The starting design was a 68-residue helical minibinder, set against a DUF4258 domain-containing protein from Paenibacillus.

Target sequence: MSRPQPLDQETLFKLVKALTRKGFYTLTTHAEKRMEERNFTRDEIEYILLHPSIVIGTPRYDNEYKTYKYRIQGEETERSIVITIDFDDLMLIITVI

Starting design: NDEEIVEKAEELLKKAESEEDLKAIVRFVGDPAKRSANVLQNLKVLAMLYLPRPMQKIFQKALKEAAQ

Predicted complex (target, then binder):
Amino acid sequence: MSRPQPLDQETLFKLVKALTRKGFYTLTTHAEKRMEERNFTRDEIEYILLHPSIVIGTPRYDNEYKTYKYRIQGEETERSIVITIDFDDLMLIITVI
Amino acid sequence: NDEEIVEKAEELLKKAESEEDLKAIVRFVGDPAKRSANVLQNLKVLAMLYLPRPMQKIFQKALKEAAQ
Repeated sequence: MSRPQPLDQETLFKLVKALTRKGFYTLTTHAEKRMEERNFTRDEIEYILLHPSIVIGTPRYDNEYKTYKYRIQGEETERSIVITIDFDDLMLIITVI
Repeated sequence: NDEEIVEKAEELLKKAESEEDLKAIVRFVGDPAKRSANVLQNLKVLAMLYLPRPMQKIFQKALKEAAQ
């Protein structure tokens, strides 16, 4: 079976917002460390997840997570986050930028 | 065709209330292994969008079993 294509931006944002509203996400230890380094708060992460503006770059398939990573920039900010979705579980926040 | 299957599955998932409903949807989809990887991904997206968490897990398990 071939690898699926990454989600288009419209579908991705609909899903990201839905998962965020339901609380179906978690942060990696790496993401928590990057939040401290960058003065990123949980509220700012949820803001970006609820108000996504654009996917930065081309989503890349990650062999560790076995799915695509998406870099999402929020509305009215330069800040972005990298997430992946395990369709059998949760959204994972991998890092913040 | 694959697009029609996903569209009908979306309608059915929005209304699903029981394990029997979910199994009926999987039977409608047929053998997921004969569908493209995009169809399988889209079905999982729809389940995450429309189903409560326990029902998502039931649907995912039923899809996996049907694809064996």

The binder lay with its third helix along the target's N-terminal loop (Pro4 to Leu7) and a hydrophobic patch formed by Leu15, Leu19, Ile85 and Phe87. Its fourth helix reached the target's Phe24 and the loop carrying Asp88 and Asp89. Every structure and outcome here was computed from a modelled interface, not measured. Each mutant was built on, and compared with, the best binder so far, called the parent.

The first edit was p.Gln41Glu. In the third helix, Gln41 had packed against the target's Pro4, Leu7 and Phe87 and hydrogen-bonded to the backbone of its Gln5. The edit was predicted to make a far looser binder. No reliable pose emerged. Glutamate keeps glutamine's shape, but its charge and lack of a hydrogen-bond donor probably suited this largely nonpolar spot poorly.

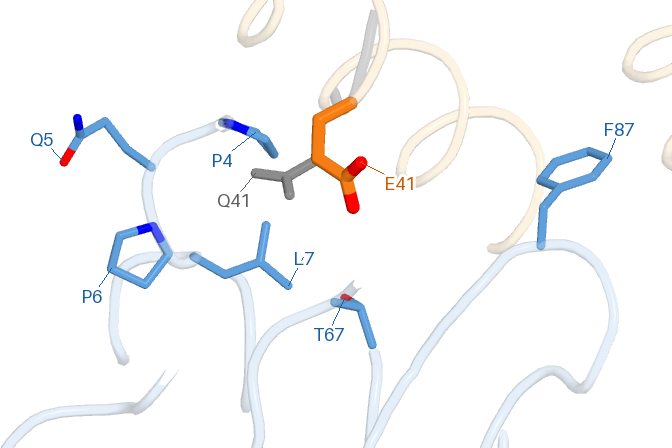
The p.Gln41Glu site near the target's Pro4, Gln5, Leu7 and Phe87, with the old side chain gray, the new one orange and target residues blue. Throughout, dashed lines are the polar contacts of just the one model drawn; the text follows the consensus of the predictions, so the two can differ.

Next came p.Lys44Trp, p.Val45Met, p.Leu49Asp and p.Gln56Trp together. Lys44 had touched the target's Phe87 and formed a salt bridge with its Asp88. Val45 had rested on the target's Leu7, Leu15 and Phe87, Leu49 had met its Lys14, Leu15 and Lys22, and Gln56 had grazed its Lys22 and Phe24. Predicted affinity turned out far lower, and the binder could not be placed with confidence. Added bulk or a charge on the hydrophobic face could each have been responsible.

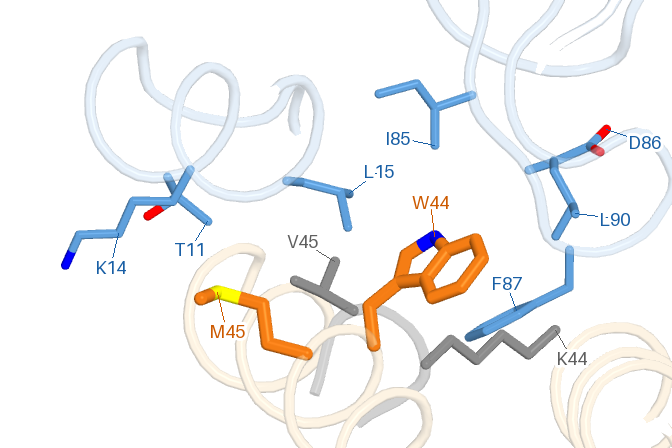
The p.Lys44Trp and p.Val45Met sites near the target's Leu15, Ile85 and Phe87.

In the fourth helix, p.Arg53Glu replaced an arginine that lay on the target's Phe24 and held its Asp89 by a salt bridge and a hydrogen bond to the backbone. Following this edit, the binder was expected to bind less tightly. Glu53 kept only Phe24, and the binder also lost its contacts with the target's Asp88 and Met1. A carboxylate was probably unwelcome beside that acidic loop.

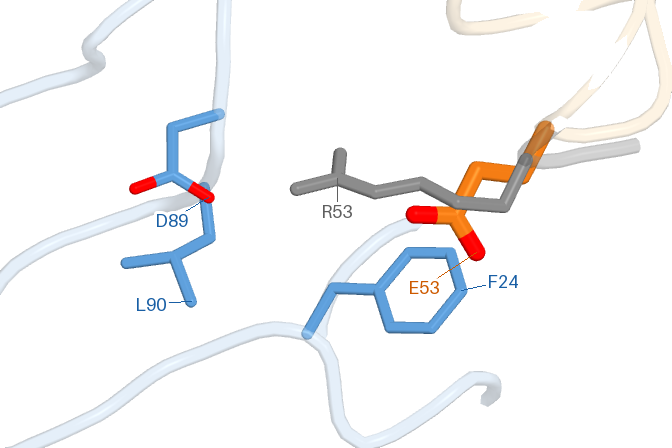
The p.Arg53Glu site with the target's Phe24, Asp89 and Leu90.

The edit p.Lys44Arg exchanged one basic residue for another where lysine had met the target's Phe87 and Asp88. It was predicted to make a tighter binder, and this mutant became the parent. Arg44 packed on Phe87 without the salt bridge, which passed to the binder's Lys64, while the binder's Gln60 shifted its packing from Asp88 to Phe87. The gain may have come from this rearrangement, or from arginine's flat guanidinium group suiting an aromatic neighbour.

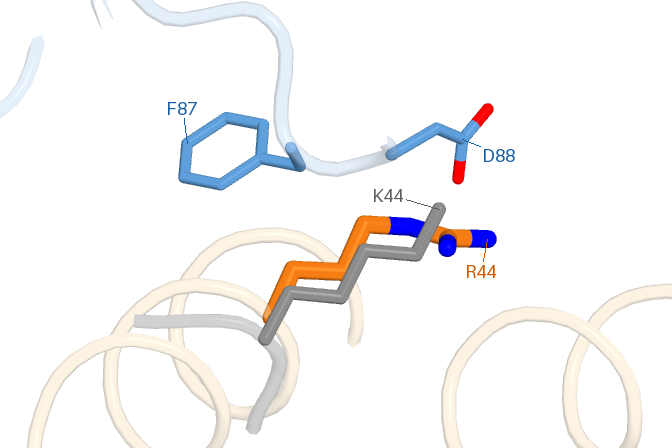
The p.Lys44Arg site with the target's Phe87 and Asp88.

With p.Arg53Gly, the side chain that touched the target's Phe24 and paired with its Asp89 was removed altogether. Computed affinity turned out lower. Gly53 made no lasting contact. Since glycine and glutamate both fell short, arginine's own interactions probably mattered, beyond simply avoiding a repulsive charge.

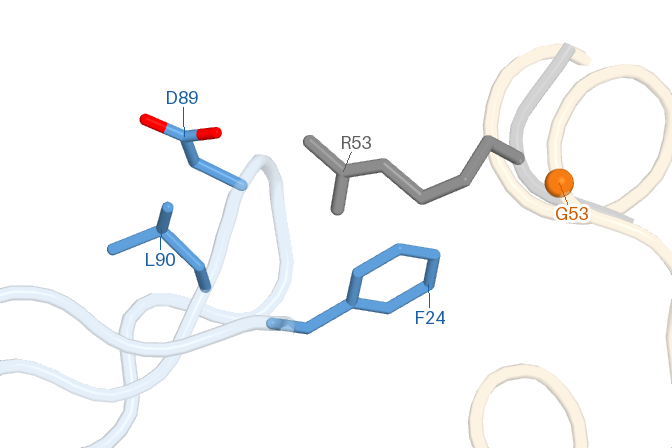
The p.Arg53Gly site with the target's Phe24, Asp89 and Leu90.

The edit p.Leu49Ser changed a third-helix leucine that lay against the target's Lys14 and Leu15. The mutant was expected to bind far less tightly, and it had no convincing pose. Small, polar serine presumably could not cover Leu15 and the aliphatic stem of Lys14 as leucine had.

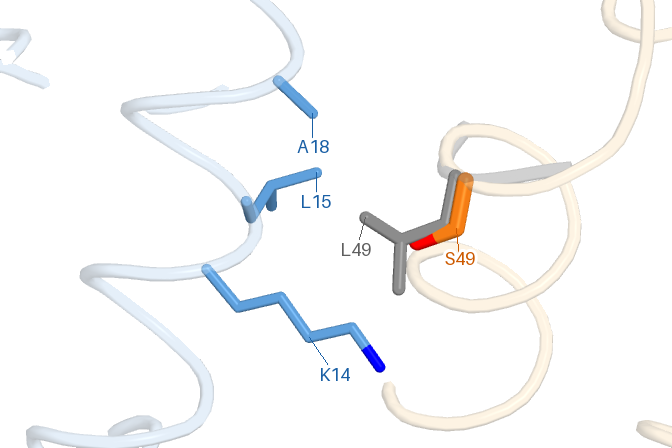
The p.Leu49Ser mutant laid onto the parent's pose, with the target's Lys14, Leu15 and Ala18.

Then p.Gln41Phe put an aromatic ring where glutamine had touched the target's Pro4, Leu7 and Phe87 and bonded to its Gln5 backbone. This was predicted to make a far looser binder, with no dependable placement. Phenylalanine is hydrophobic, but it is bulky and, like glutamate, has no side-chain donor. The site seemed to need glutamine's combination of slim shape and hydrogen bonding.

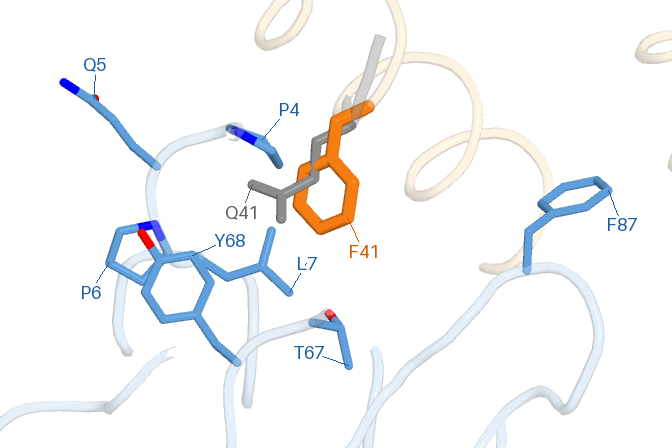
The p.Gln41Phe site near the target's Pro4, Gln5, Leu7 and Phe87.

Near the start of the third helix, p.Ala37Val enlarged a residue resting on the target's Pro4. Modelled affinity turned out lower. Val37 kept Pro4 and also reached the target's Ser2, so the contacts did not explain the loss. Valine's weaker preference for helices may have contributed.

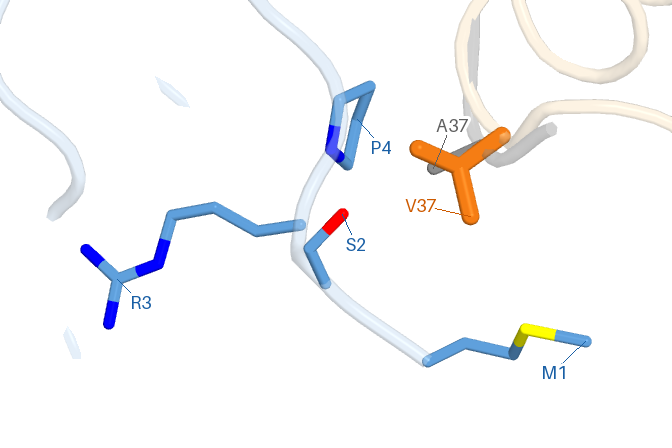
The p.Ala37Val site with the target's Met1, Ser2, Arg3 and Pro4.

Another mutant combined p.Gln41Asp, p.Asn42Thr, p.Val45Ala and p.Lys64Tyr. Gln41 and Val45 had shared the target's Leu7 and Phe87, Asn42 had brushed that Leu7, and Lys64 had paired with the target's Asp88. Following these edits, the binder was expected to bind far less tightly. No trustworthy pose was found. Losing Gln41 was a plausible cause given the earlier mutants, but its effect could not be separated from the others.

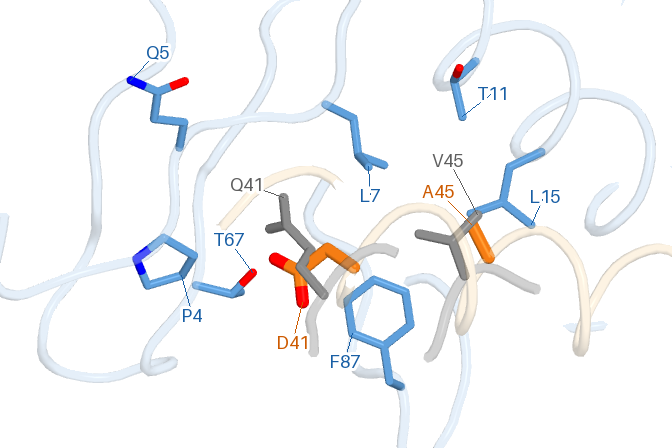
The p.Gln41Asp and p.Val45Ala sites near the target's Pro4, Leu7, Leu15 and Phe87.

The edit p.Asn38Asp introduced a charge where asparagine had touched the target's Gln5 and hydrogen-bonded to its backbone. It was predicted to make a tighter binder and was carried forward with Arg44. Asp38 kept both interactions and added packing on the target's Pro4. A short carboxylate accepts hydrogen bonds well, and it may have held this loop more snugly.

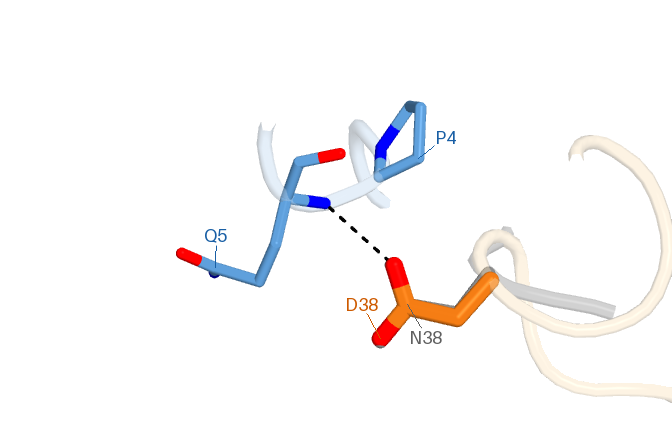
The p.Asn38Asp site with the target's Pro4 and Gln5.

In the fourth helix, p.Gln60Asn shortened a residue that packed on the target's Phe87 and bonded to its backbone. Predicted affinity was essentially unchanged, and the parent stayed. Asn60 kept the hydrogen bond but not the packing, with small shifts around the binder's Met48 and Arg53. Either amide apparently served.

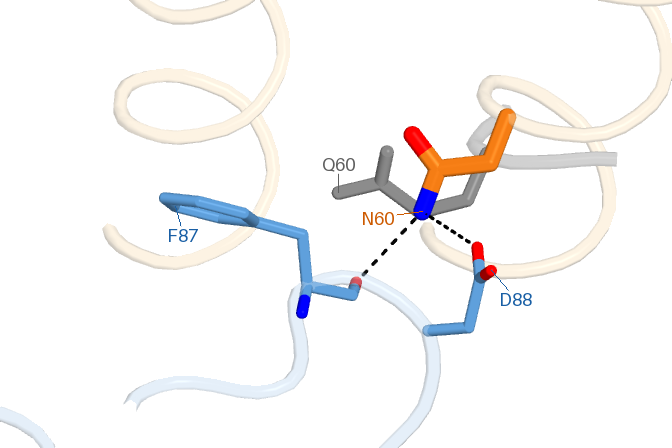
The p.Gln60Asn site with the target's Phe87 and Asp88.

The edit p.Gln56Ile placed a hydrophobic residue where glutamine had only skimmed the target's Phe87 and Asp89. The mutant was expected to bind less tightly. Ile56 did pack on Phe87, but the binder's Gln41 and Val45 lost that ring, and its Met48 traded the target's Leu19 for Leu15. In this parent, the new contact seemed to come at the expense of existing ones.

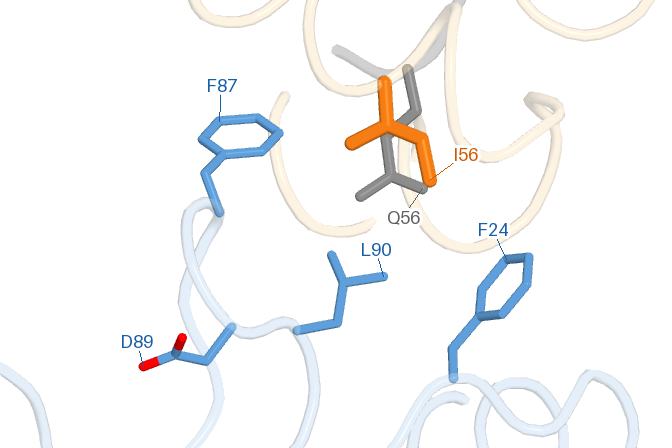
The p.Gln56Ile site with the target's Phe24, Phe87, Asp89 and Leu90.

Next, p.Pro32Thr, p.Arg44His, p.Val45Gln and p.Tyr50Gly were made together. Arg44 had lain on the target's Phe87 and Val45 on its Leu7, Leu15 and Phe87, while Pro32 and Tyr50 had just reached its Met1 and Lys14, respectively. These edits were predicted to make a far looser binder. It adopted a different pose, in which none of the new residues held a steady contact. A polar residue at position 45 may have disrupted the hydrophobic face, though no edit was tested alone.

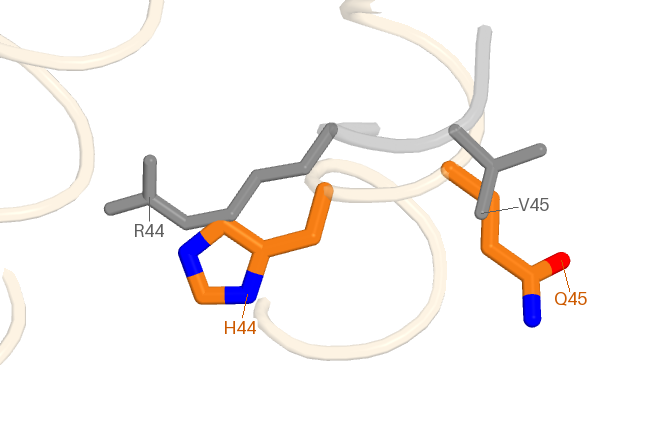
The p.Val45Gln and p.Arg44His sites, with the parent laid onto the mutant's pose.

The edit p.Asp38Glu lengthened the acid that touched the target's Pro4 and bonded to its Gln5 backbone. Computed affinity turned out far lower. Glu38 made the same contacts, which left the drop unexplained. Since asparagine and aspartate both did better, a short side chain seemed to matter more than charge alone.

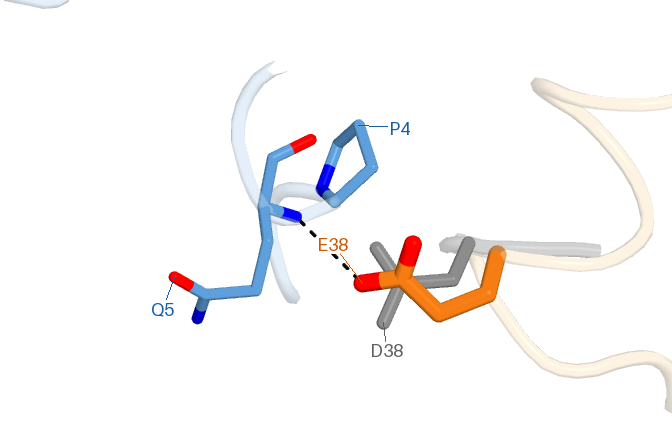
The p.Asp38Glu site with the target's Pro4 and Gln5.

Another mutant joined p.Asn42Met, p.Leu49Ile, p.Pro52Gly and p.Gln56Ile. Asn42 and the loop residue Pro52 had made no steady contact, and Gln56 had skimmed the target's Phe87 and Asp89. Leu49 had packed on the target's Lys14 and Leu15, its backbone bonded to the target's Lys22. Following these edits, the binder was expected to bind more tightly, and it became the parent.

On the target, Met42 now reached Thr11, Ile49 added Ala18, Gly52 grazed Phe24, and Ile56 nestled against Phe24, Phe87 and Leu90. The binder's Glu10 also gained a salt bridge to the target's Lys14. Phe87 again slipped away from the binder's Gln41 and Val45, but broader hydrophobic packing probably compensated. Ile56 had been unfavorable alone, so it either needed these companions or was outweighed by them.

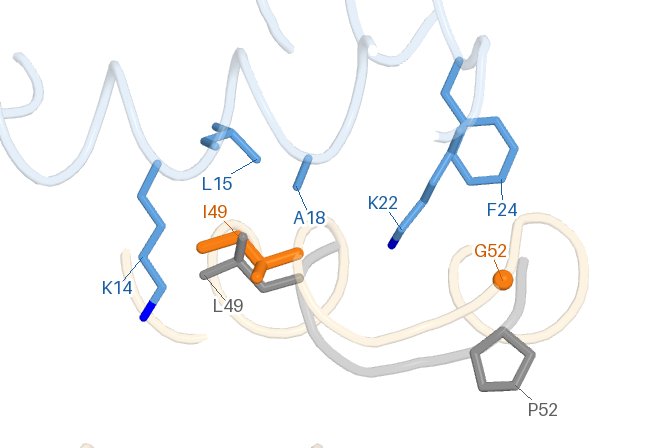
The p.Leu49Ile and p.Pro52Gly sites with the target's Lys14, Leu15, Ala18, Lys22 and Phe24.

In the loop between the third and fourth helices, p.Leu51Gly changed a residue whose backbone bonded to the target's Lys22. It was predicted to make a looser binder. Gly51 kept that bond, so the contacts offered no explanation. With glycine already at position 52, the loop may have become too flexible.

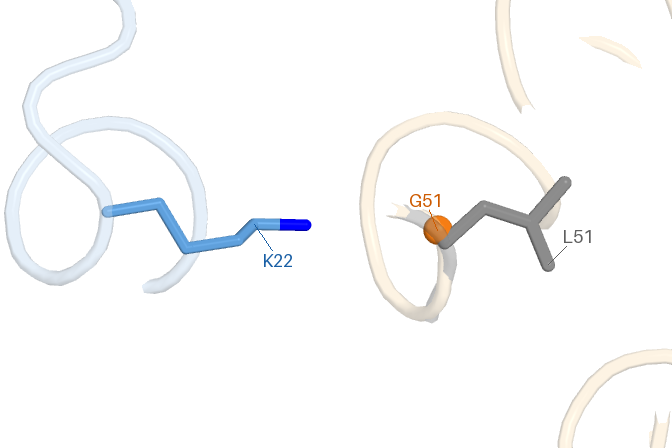
The p.Leu51Gly site with the target's Lys22.

Then came p.Asp38Ser, p.Val45Leu, p.Tyr50Arg and p.Gln60Pro. On the target, Asp38 had held Pro4 and Gln5, Val45 had packed on Leu7 and Leu15, Tyr50 had hydrogen-bonded to Lys14, and Gln60 had touched Phe87. Predicted affinity turned out far lower, and no pose could be trusted. Proline within a helix and arginine beside a lysine were both plausible liabilities, but neither was isolated.

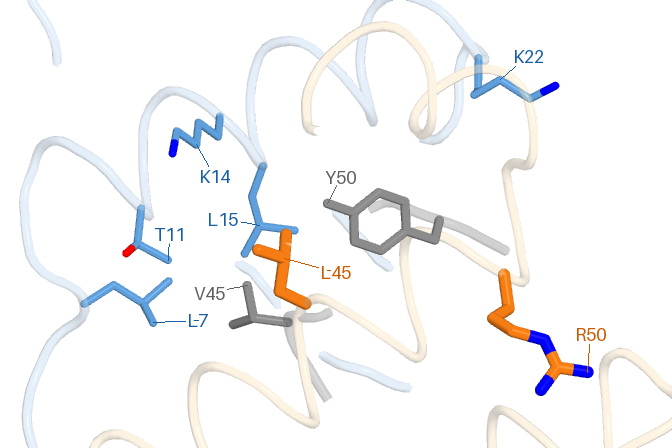
The p.Val45Leu and p.Tyr50Arg sites near the target's Leu7, Leu15 and Lys14.

The edit p.Gln60Asn was tried again in this newer parent, where Gln60 only packed on the target's Phe87. The mutant was expected to bind about as tightly as the parent, which was retained. Asn60 kept the packing and added a hydrogen bond to the Phe87 backbone, evidently with little net benefit.

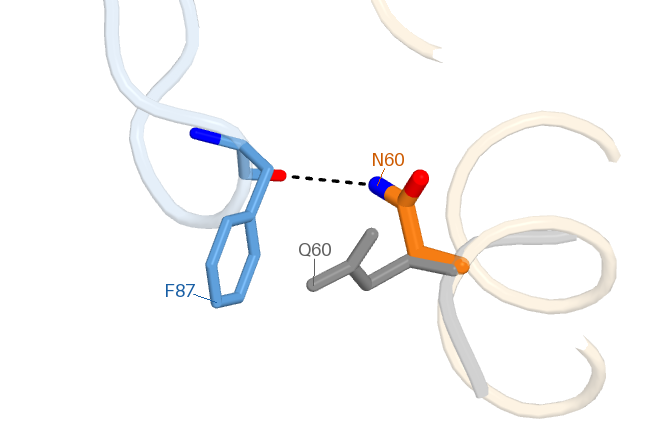
The p.Gln60Asn site with the target's Phe87.

The best design thus carried p.Asn38Asp, p.Asn42Met, p.Lys44Arg, p.Leu49Ile, p.Pro52Gly and p.Gln56Ile. It had a confidently modelled interface and was predicted to bind far more tightly than the starting design.

Final design: NDEEIVEKAEELLKKAESEEDLKAIVRFVGDPAKRSADVLQMLRVLAMIYLGRPMIKIFQKALKEAAQ

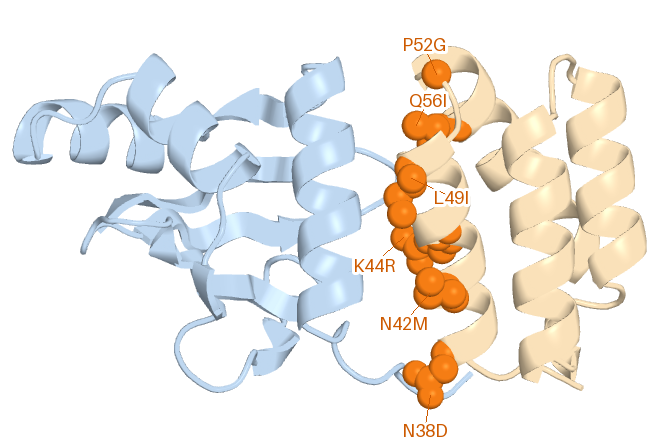
The whole final complex, with the target pale blue, the binder pale orange and side chains that differ from the start as orange spheres.

Against the target's N-terminal loop, the predictions favored a close fit: small alanine at binder position 37, short aspartate at 38 and glutamine at 41, the latter pair bonding to the target's Gln5 backbone. Across the target's Leu7, Thr11, Leu15, Ala18 and Leu90, they favored a hydrophobic face of binder residues Met42, Val45, Met48, Ile49 and Ile56. Met42, Ile49 and Ile56 were supported only as a group with Gly52, Val45 was never changed alone, and Met48 was never changed at all. Arginine was preferred at binder position 44, against the target's Phe87, and at 53, beside its Phe24 and acidic loop, while either amide served at 60.

The predictions argued against valine at binder position 37, a longer acid at 38, an acid or aromatic ring at 41, a small polar residue at 49, glycine at 51, and an acid or glycine at 53. An added contact alone was no guarantee of improvement, and hydrophobic additions were favored when they came as a set that broadened the packing.